Designing a minibinder for a pentatricopeptide repeat protein

The starting design is a helical minibinder of 82 residues with no reliably predicted position on its target, a pentatricopeptide repeat-containing protein from rosids. Nothing here has been tested at the bench: all structures and effects on binding are computed.

Target sequence: MKSGLKVFDEIPKWNVVAWTSLIAGYVNNDCASEAIRVFKDMESLNVEPNEITLVNVHVACARSRDLGTGKLVHSRVHQLGYDPFVSNCNPNLVLATAIFNVYVKCSNLNTARDLFDKMPKRNLVAWN

Starting binder: SMFRELMRDIAEKLIEILKEFRKKVDNDEIKELIDKIIKAAEEMLEILDKNEDEDDEKIEEIFLRILDYVIPLLLIIYTMQN

Structure prediction before any mutation:
Amino acid sequence: MKSGLKVFDEIPKWNVVAWTSLIAGYVNNDCASEAIRVFKDMESLNVEPNEITLVNVHVACARSRDLGTGKLVHSRVHQLGYDPFVSNCNPNLVLATAIFNVYVKCSNLNTARDLFDKMPKRNLVAWN
Amino acid sequence: SMFRELMRDIAEKLIEILKEFRKKVDNDEIKELIDKIIKAAEEMLEILDKNEDEDDEKIEEIFLRILDYVIPLLLIIYTMQN
């Protein structure tokens, strides 16, 4: 059994890759609530999430049917400049799908429809 | 209903896009995921075509299965690009 705070005490400067791997591990083991809690810890320690982090947290929010957290993380995606639905840069389709899935699974169908209509369809067809 | 219209639009778009994408792909793991998504989307369209009132739970179950294949597919593609 792993001590609750022992890992943080021993590795106080975990980088984004280490945090993201832990979050992904919880998602892959059906521990969505733990993944969300680890993400909140990551941010409280001022470690900036990357796009892979944000995908995994959205998967966790969708599985938990946690619309409130899902909306907060979507807002965070926007603040970080990653929002695939509003940027004209090369949009991350994985992230777009993960965000969309939260709204569908949480039965926010008006938002889900709006996001579906804004889905970056050119990247799917072009495949880059 | 709005739910069923959204599900139909998703299924039709996925089939259209993934059939085209499949032609460009050499990777067997990607092809297998594409085939599973197309099969599930076609199953959804059959249910939508036949009976509206009884089958929303089935449609929801198929949609969850579609997403269980779509997200890994997109992650594999994303990691191959990076």

Each variant is built on the reference, the best design so far, and compared with it.

1. Problem: Lys24, in the binder's first helix, has no assignable partner while the pose is unsettled. What does K24R do? Solution: The variant ranks about the same and is set aside. Its placement is still uncertain, so exchanging one positive side chain for another seems to provide no anchor.

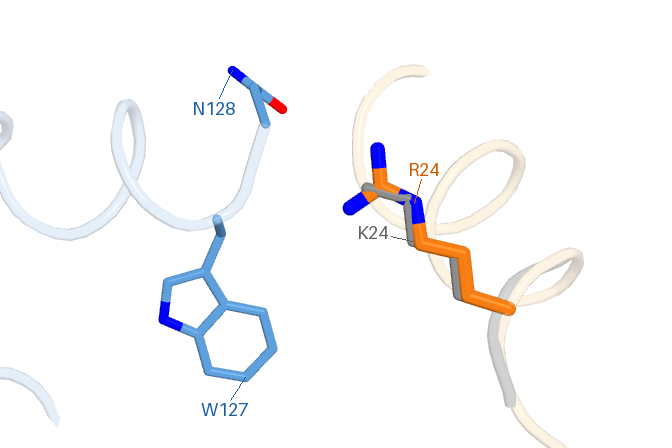
K24R near target Trp127 and Asn128, with the old binder laid onto the new pose, the old side chain gray, the new one orange and target residues blue. Each close-up shows one of several predicted models, with close polar atoms joined by dashes; the discussion ignores those that don't recur across predictions.

2. Problem: Binder Phe3, near the start of the first helix, also lacks a defined contact. How does F3L fare? Solution: Predicted affinity is essentially unchanged, and Phe3 stays. The leucine lies against target Leu109, a reasonable hydrophobic pairing that brings no evident advantage.

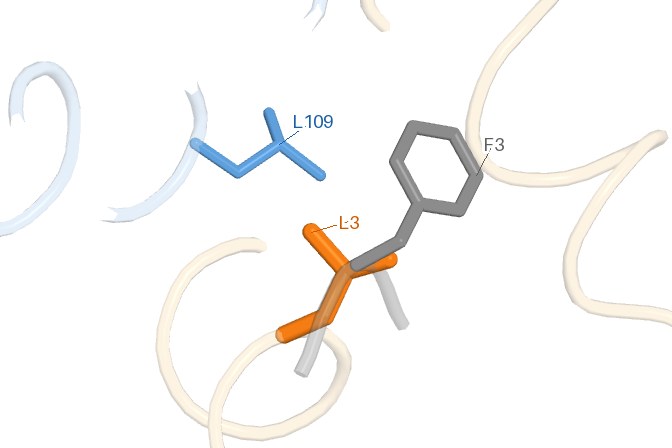
F3L beside target Leu109.

3. Problem: Leu75 is in the binder's third helix, its partners as yet unknown. What follows from L75D? Solution: This substitution is predicted to diminish binding and is dropped. No dependable pose emerges, but a carboxylate is costly to bury and may be unwelcome where a hydrocarbon side chain could meet the target.

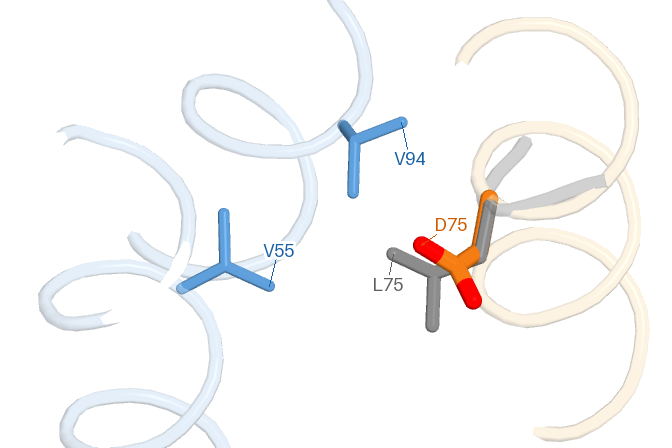
L75D with target Val55 and Val94.

4. Problem: Binder Phe3 still has no established partner in the reference. What if F3R puts a positive charge there? Solution: The ranking hardly moves, and the reference stands. The binder remains unplaced, so the result says little about how a formed interface would treat arginine.

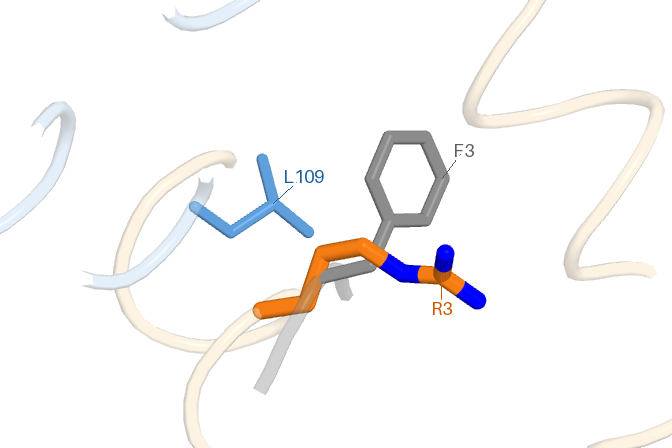
F3R beside target Leu109.

5. Problem: Lys13, in the binder's first helix, has no contact that can be trusted. Does K13R make a difference? Solution: Predicted binding stays level, and lysine is retained. Arginine offers more hydrogen-bond donors, but the pose remains unresolved.

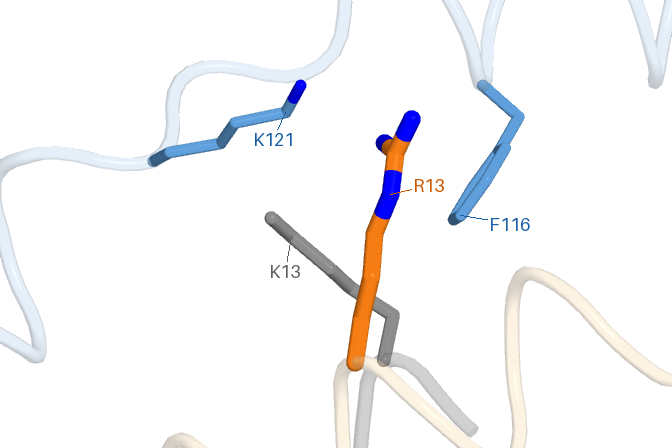
K13R with target Phe116 and Lys121.

6. Problem: Leu67, in the binder's third helix, is likewise without a known partner. What comes of moving its branch point with L67I? Solution: The substitution is expected to enhance affinity, and this variant becomes the reference. The binder now takes a defined position, with Ile67 against Asn101 in a target helix. Branching nearer the backbone may fit that surface better at the same size and hydrophobicity.

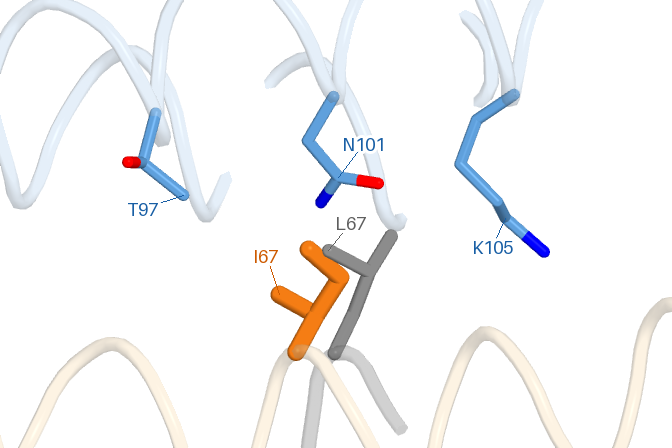
L67I with target Thr97, Asn101 and Lys105.

7. Problem: Tyr78, late in the binder's third helix, forms a hydrogen bond with target Glu51. What happens when Y78G removes the side chain? Solution: There is no clear change in predicted affinity, and Tyr78 stays. Glycine makes no consistent contact with the target, which suggests that the tyrosine gives little net benefit in this reference.

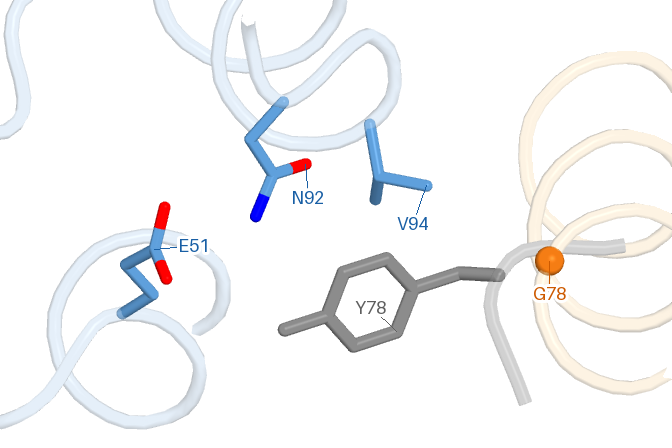
Y78G with target Glu51, Asn92 and Val94.

8. Problem: The binder's neighboring Ile77 rests against target Trp127. How does I77K compare? Solution: It ranks far worse and is discarded. The binder loses its defined position altogether. The likely cause is that a charged, flexible lysine cannot replace a compact hydrophobic group against the indole ring.

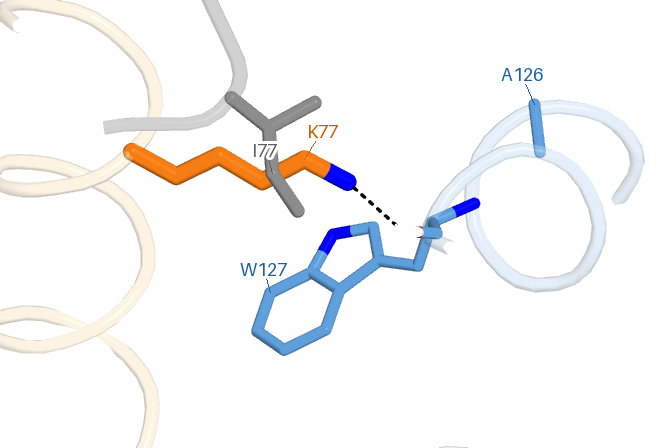
I77K with target Ala126 and Trp127.

9. Problem: Phe21, in the binder's first helix, also leans on target Trp127. What does the added hydroxyl of F21Y do? Solution: Expected affinity is much the same, so phenylalanine remains. Tyrosine preserves the Trp127 contact, and binder Lys24 now meets target Asn128. The ring common to both residues probably does the useful work.

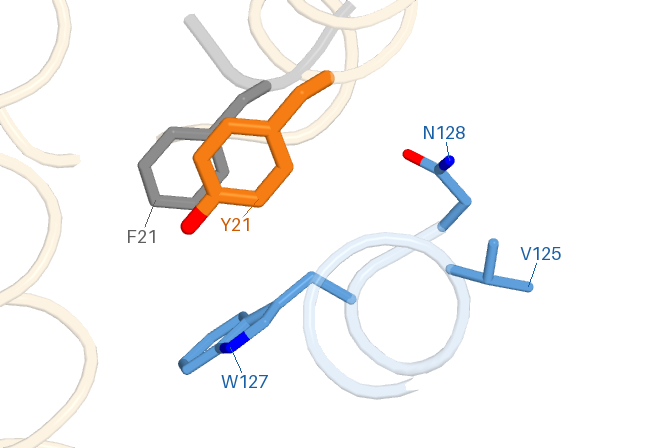
F21Y with target Val125, Trp127 and Asn128.

10. Problem: Ile17, in the binder's first helix, sits against target Leu124. What is the effect of introducing an acid with I17E? Solution: Predicted affinity increases, making L67I/I17E the reference. Glu17 only grazes target Leu124 and Val125, but binder Phe21 gains contact with Leu124, Tyr78 with target Ile52, and Gln81 with target Trp127. Binder Phe63 meanwhile loses touch with target Phe100. The benefit may come from the binder settling differently, since the glutamate itself touches so little.

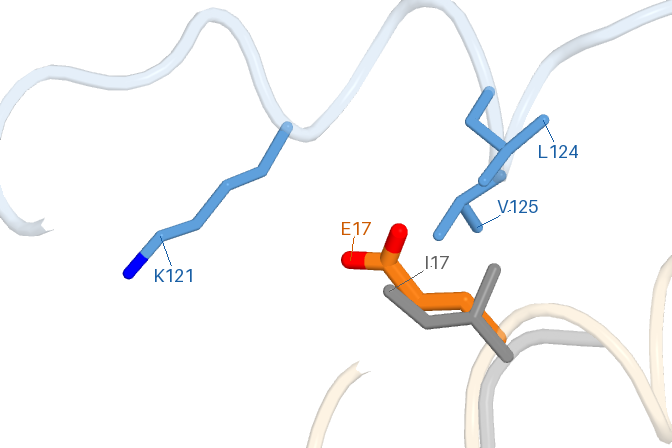
I17E with target Lys121, Leu124 and Val125.

11. Problem: Binder Tyr78 now hydrogen-bonds to target Glu51 and lies against target Ile52 and the loop residue Asn92. What does Y78F bring? Solution: It is expected to reduce affinity and is not kept. The ring still meets Ile52 but loses Glu51 and Asn92, while binder Phe21 picks up target Val125. A ring beside these polar residues may need its hydroxyl. Since glycine is tolerated in the earlier reference, the hydrogen bond cannot be called essential.

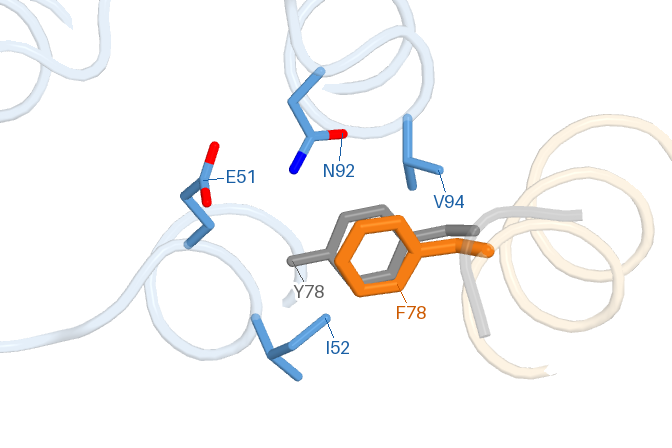
Y78F with target Glu51, Ile52, Asn92 and Val94.

12. Problem: Ile10, in the binder's first helix, contacts the target's helical Phe100 and Phe116. What if I10V trims it by one carbon? Solution: The change is predicted to boost binding and joins the reference. Valine keeps both aromatic partners, and binder Phe63 regains target Phe100. A smaller hydrophobic residue plausibly leaves room for both binder helices to reach that ring.

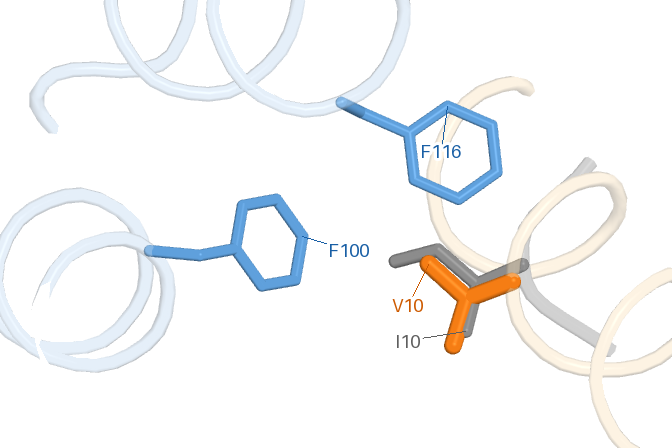
I10V with target Phe100 and Phe116.

13. Problem: Binder Phe3 now rests on target Leu109. How does F3M perform? Solution: Predicted affinity decreases, and Phe3 is retained. Methionine reaches the same leucine, so the contacts alone do not explain the loss. A rigid ring may cover this spot better once the binder is seated, a preference that the unsettled starting design could have masked for F3L and F3R.

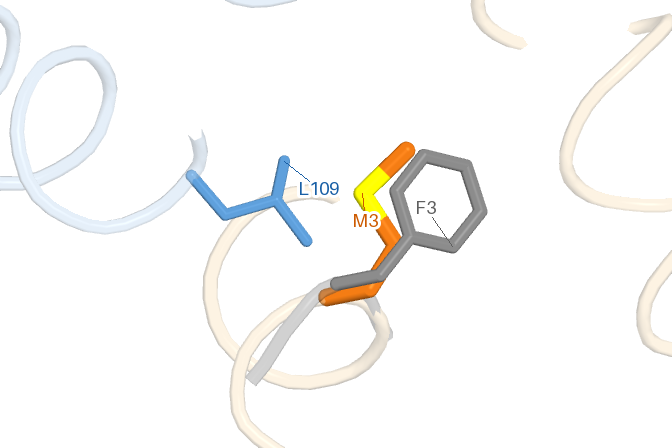
F3M beside target Leu109.

14. Problem: Leu64, in the binder's third helix, just brushes target Lys105. What results from L64G? Solution: The variant ranks better and becomes the reference. Glycine is also at the edge of contact with Lys105, but the adjacent binder Phe63 now presses against that lysine. Removing bulk may let the ring approach its hydrocarbon stem, outweighing glycine's usual cost to a helix.

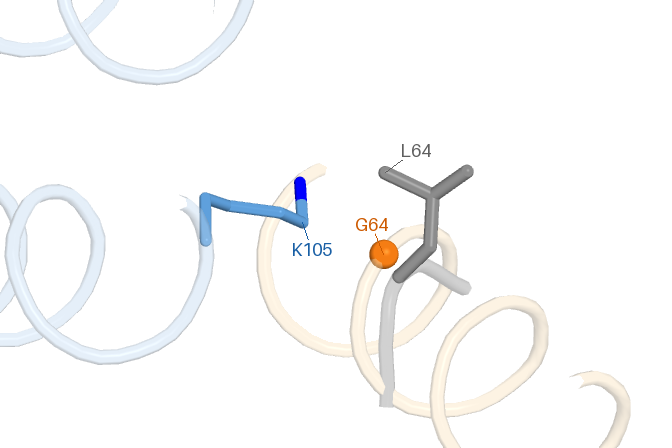
L64G beside target Lys105.

15. Problem: Glu5, in the binder's first helix, makes only glancing contact with target Arg113. What does reversing its charge with E5R do? Solution: Modelled binding is about equal, and Glu5 stays. The new arginine brings a positive charge close to Arg113, while binder Lys24 gains contact with target Val125. Any repulsion may be softened by solvent or offset by that contact.

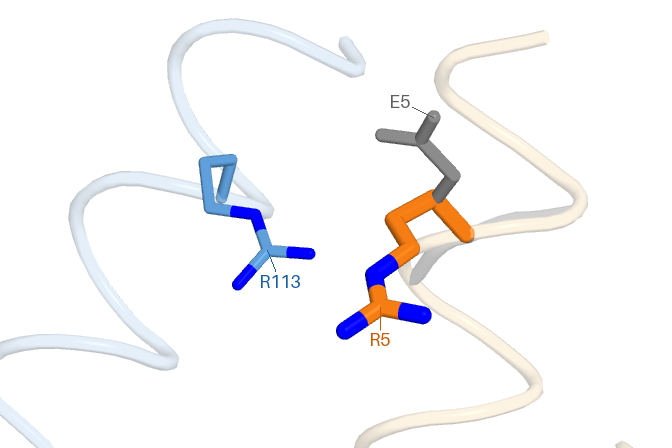
E5R beside target Arg113.

16. Problem: Binder Lys13 now lies along target Phe116. How does K13R fare in this setting? Solution: It ranks on a par with the reference and is not adopted. Arginine keeps Phe116, reaches target Met119 and hydrogen-bonds to the backbone of target Pro120. Why these additions bring no gain is unclear, though immobilizing a long side chain has a cost.

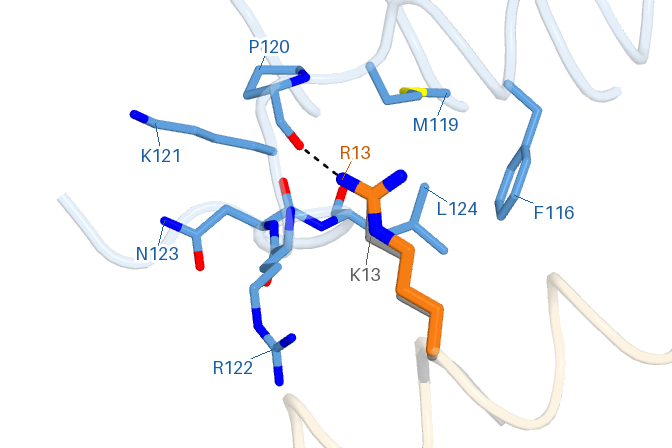
K13R with target Phe116 and the stretch from Met119 to Leu124.

The best design overall is variant 14, which carries I10V/I17E/L64G/L67I. It ranks far better than the starting design, and its interface is predicted with confidence.

Final binder: SMFRELMRDVAEKLIEELKEFRKKVDNDEIKELIDKIIKAAEEMLEILDKNEDEDDEKIEEIFGRIIDYVIPLLLIIYTMQN

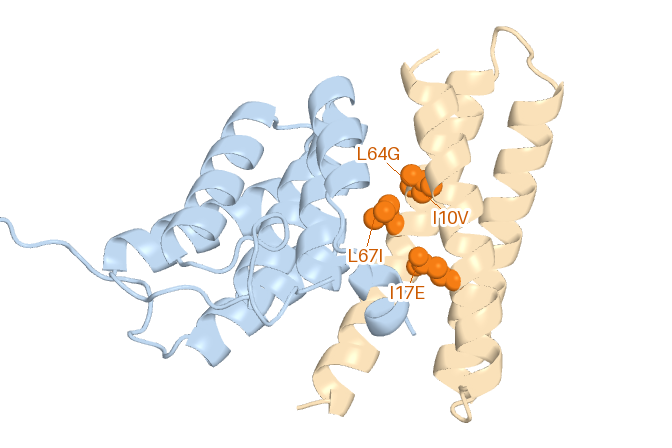
The whole final complex, with the target pale blue, the binder pale orange and the side chains that differ from the start as orange spheres.

The predictions favor a binder that lays two largely hydrophobic helical faces against this target. On the binder's first helix, Leu6 and Val10 cover target Phe100 and Phe116, with valine preferred to isoleucine at position 10. Binder Met2 and Phe3 meet target Leu109, Met7 meets target Val104, and Leu14 meets target Trp127. On the third helix, aromatic Phe63 spans target Phe100, Val104 and Lys105, apparently helped by a minimal residue at position 64. The binder's beta-branched Ile67 and Ile71 sit on target Asn101 and Ala98, Leu74 and Leu75 share target Val94, and Tyr78 reaches target Ile52.

Charge is favored only in particular places. Binder Asp9 and Glu60 form modelled salt bridges with target Arg113 and Arg65, though neither is varied here, and glutamate is preferred to isoleucine at binder position 17. The predictions argue against aspartate at binder position 75 and especially lysine at 77, and, once the binder is seated, against methionine at 3 or phenylalanine at 78. They also give no reason to choose a substitution merely because it adds contacts.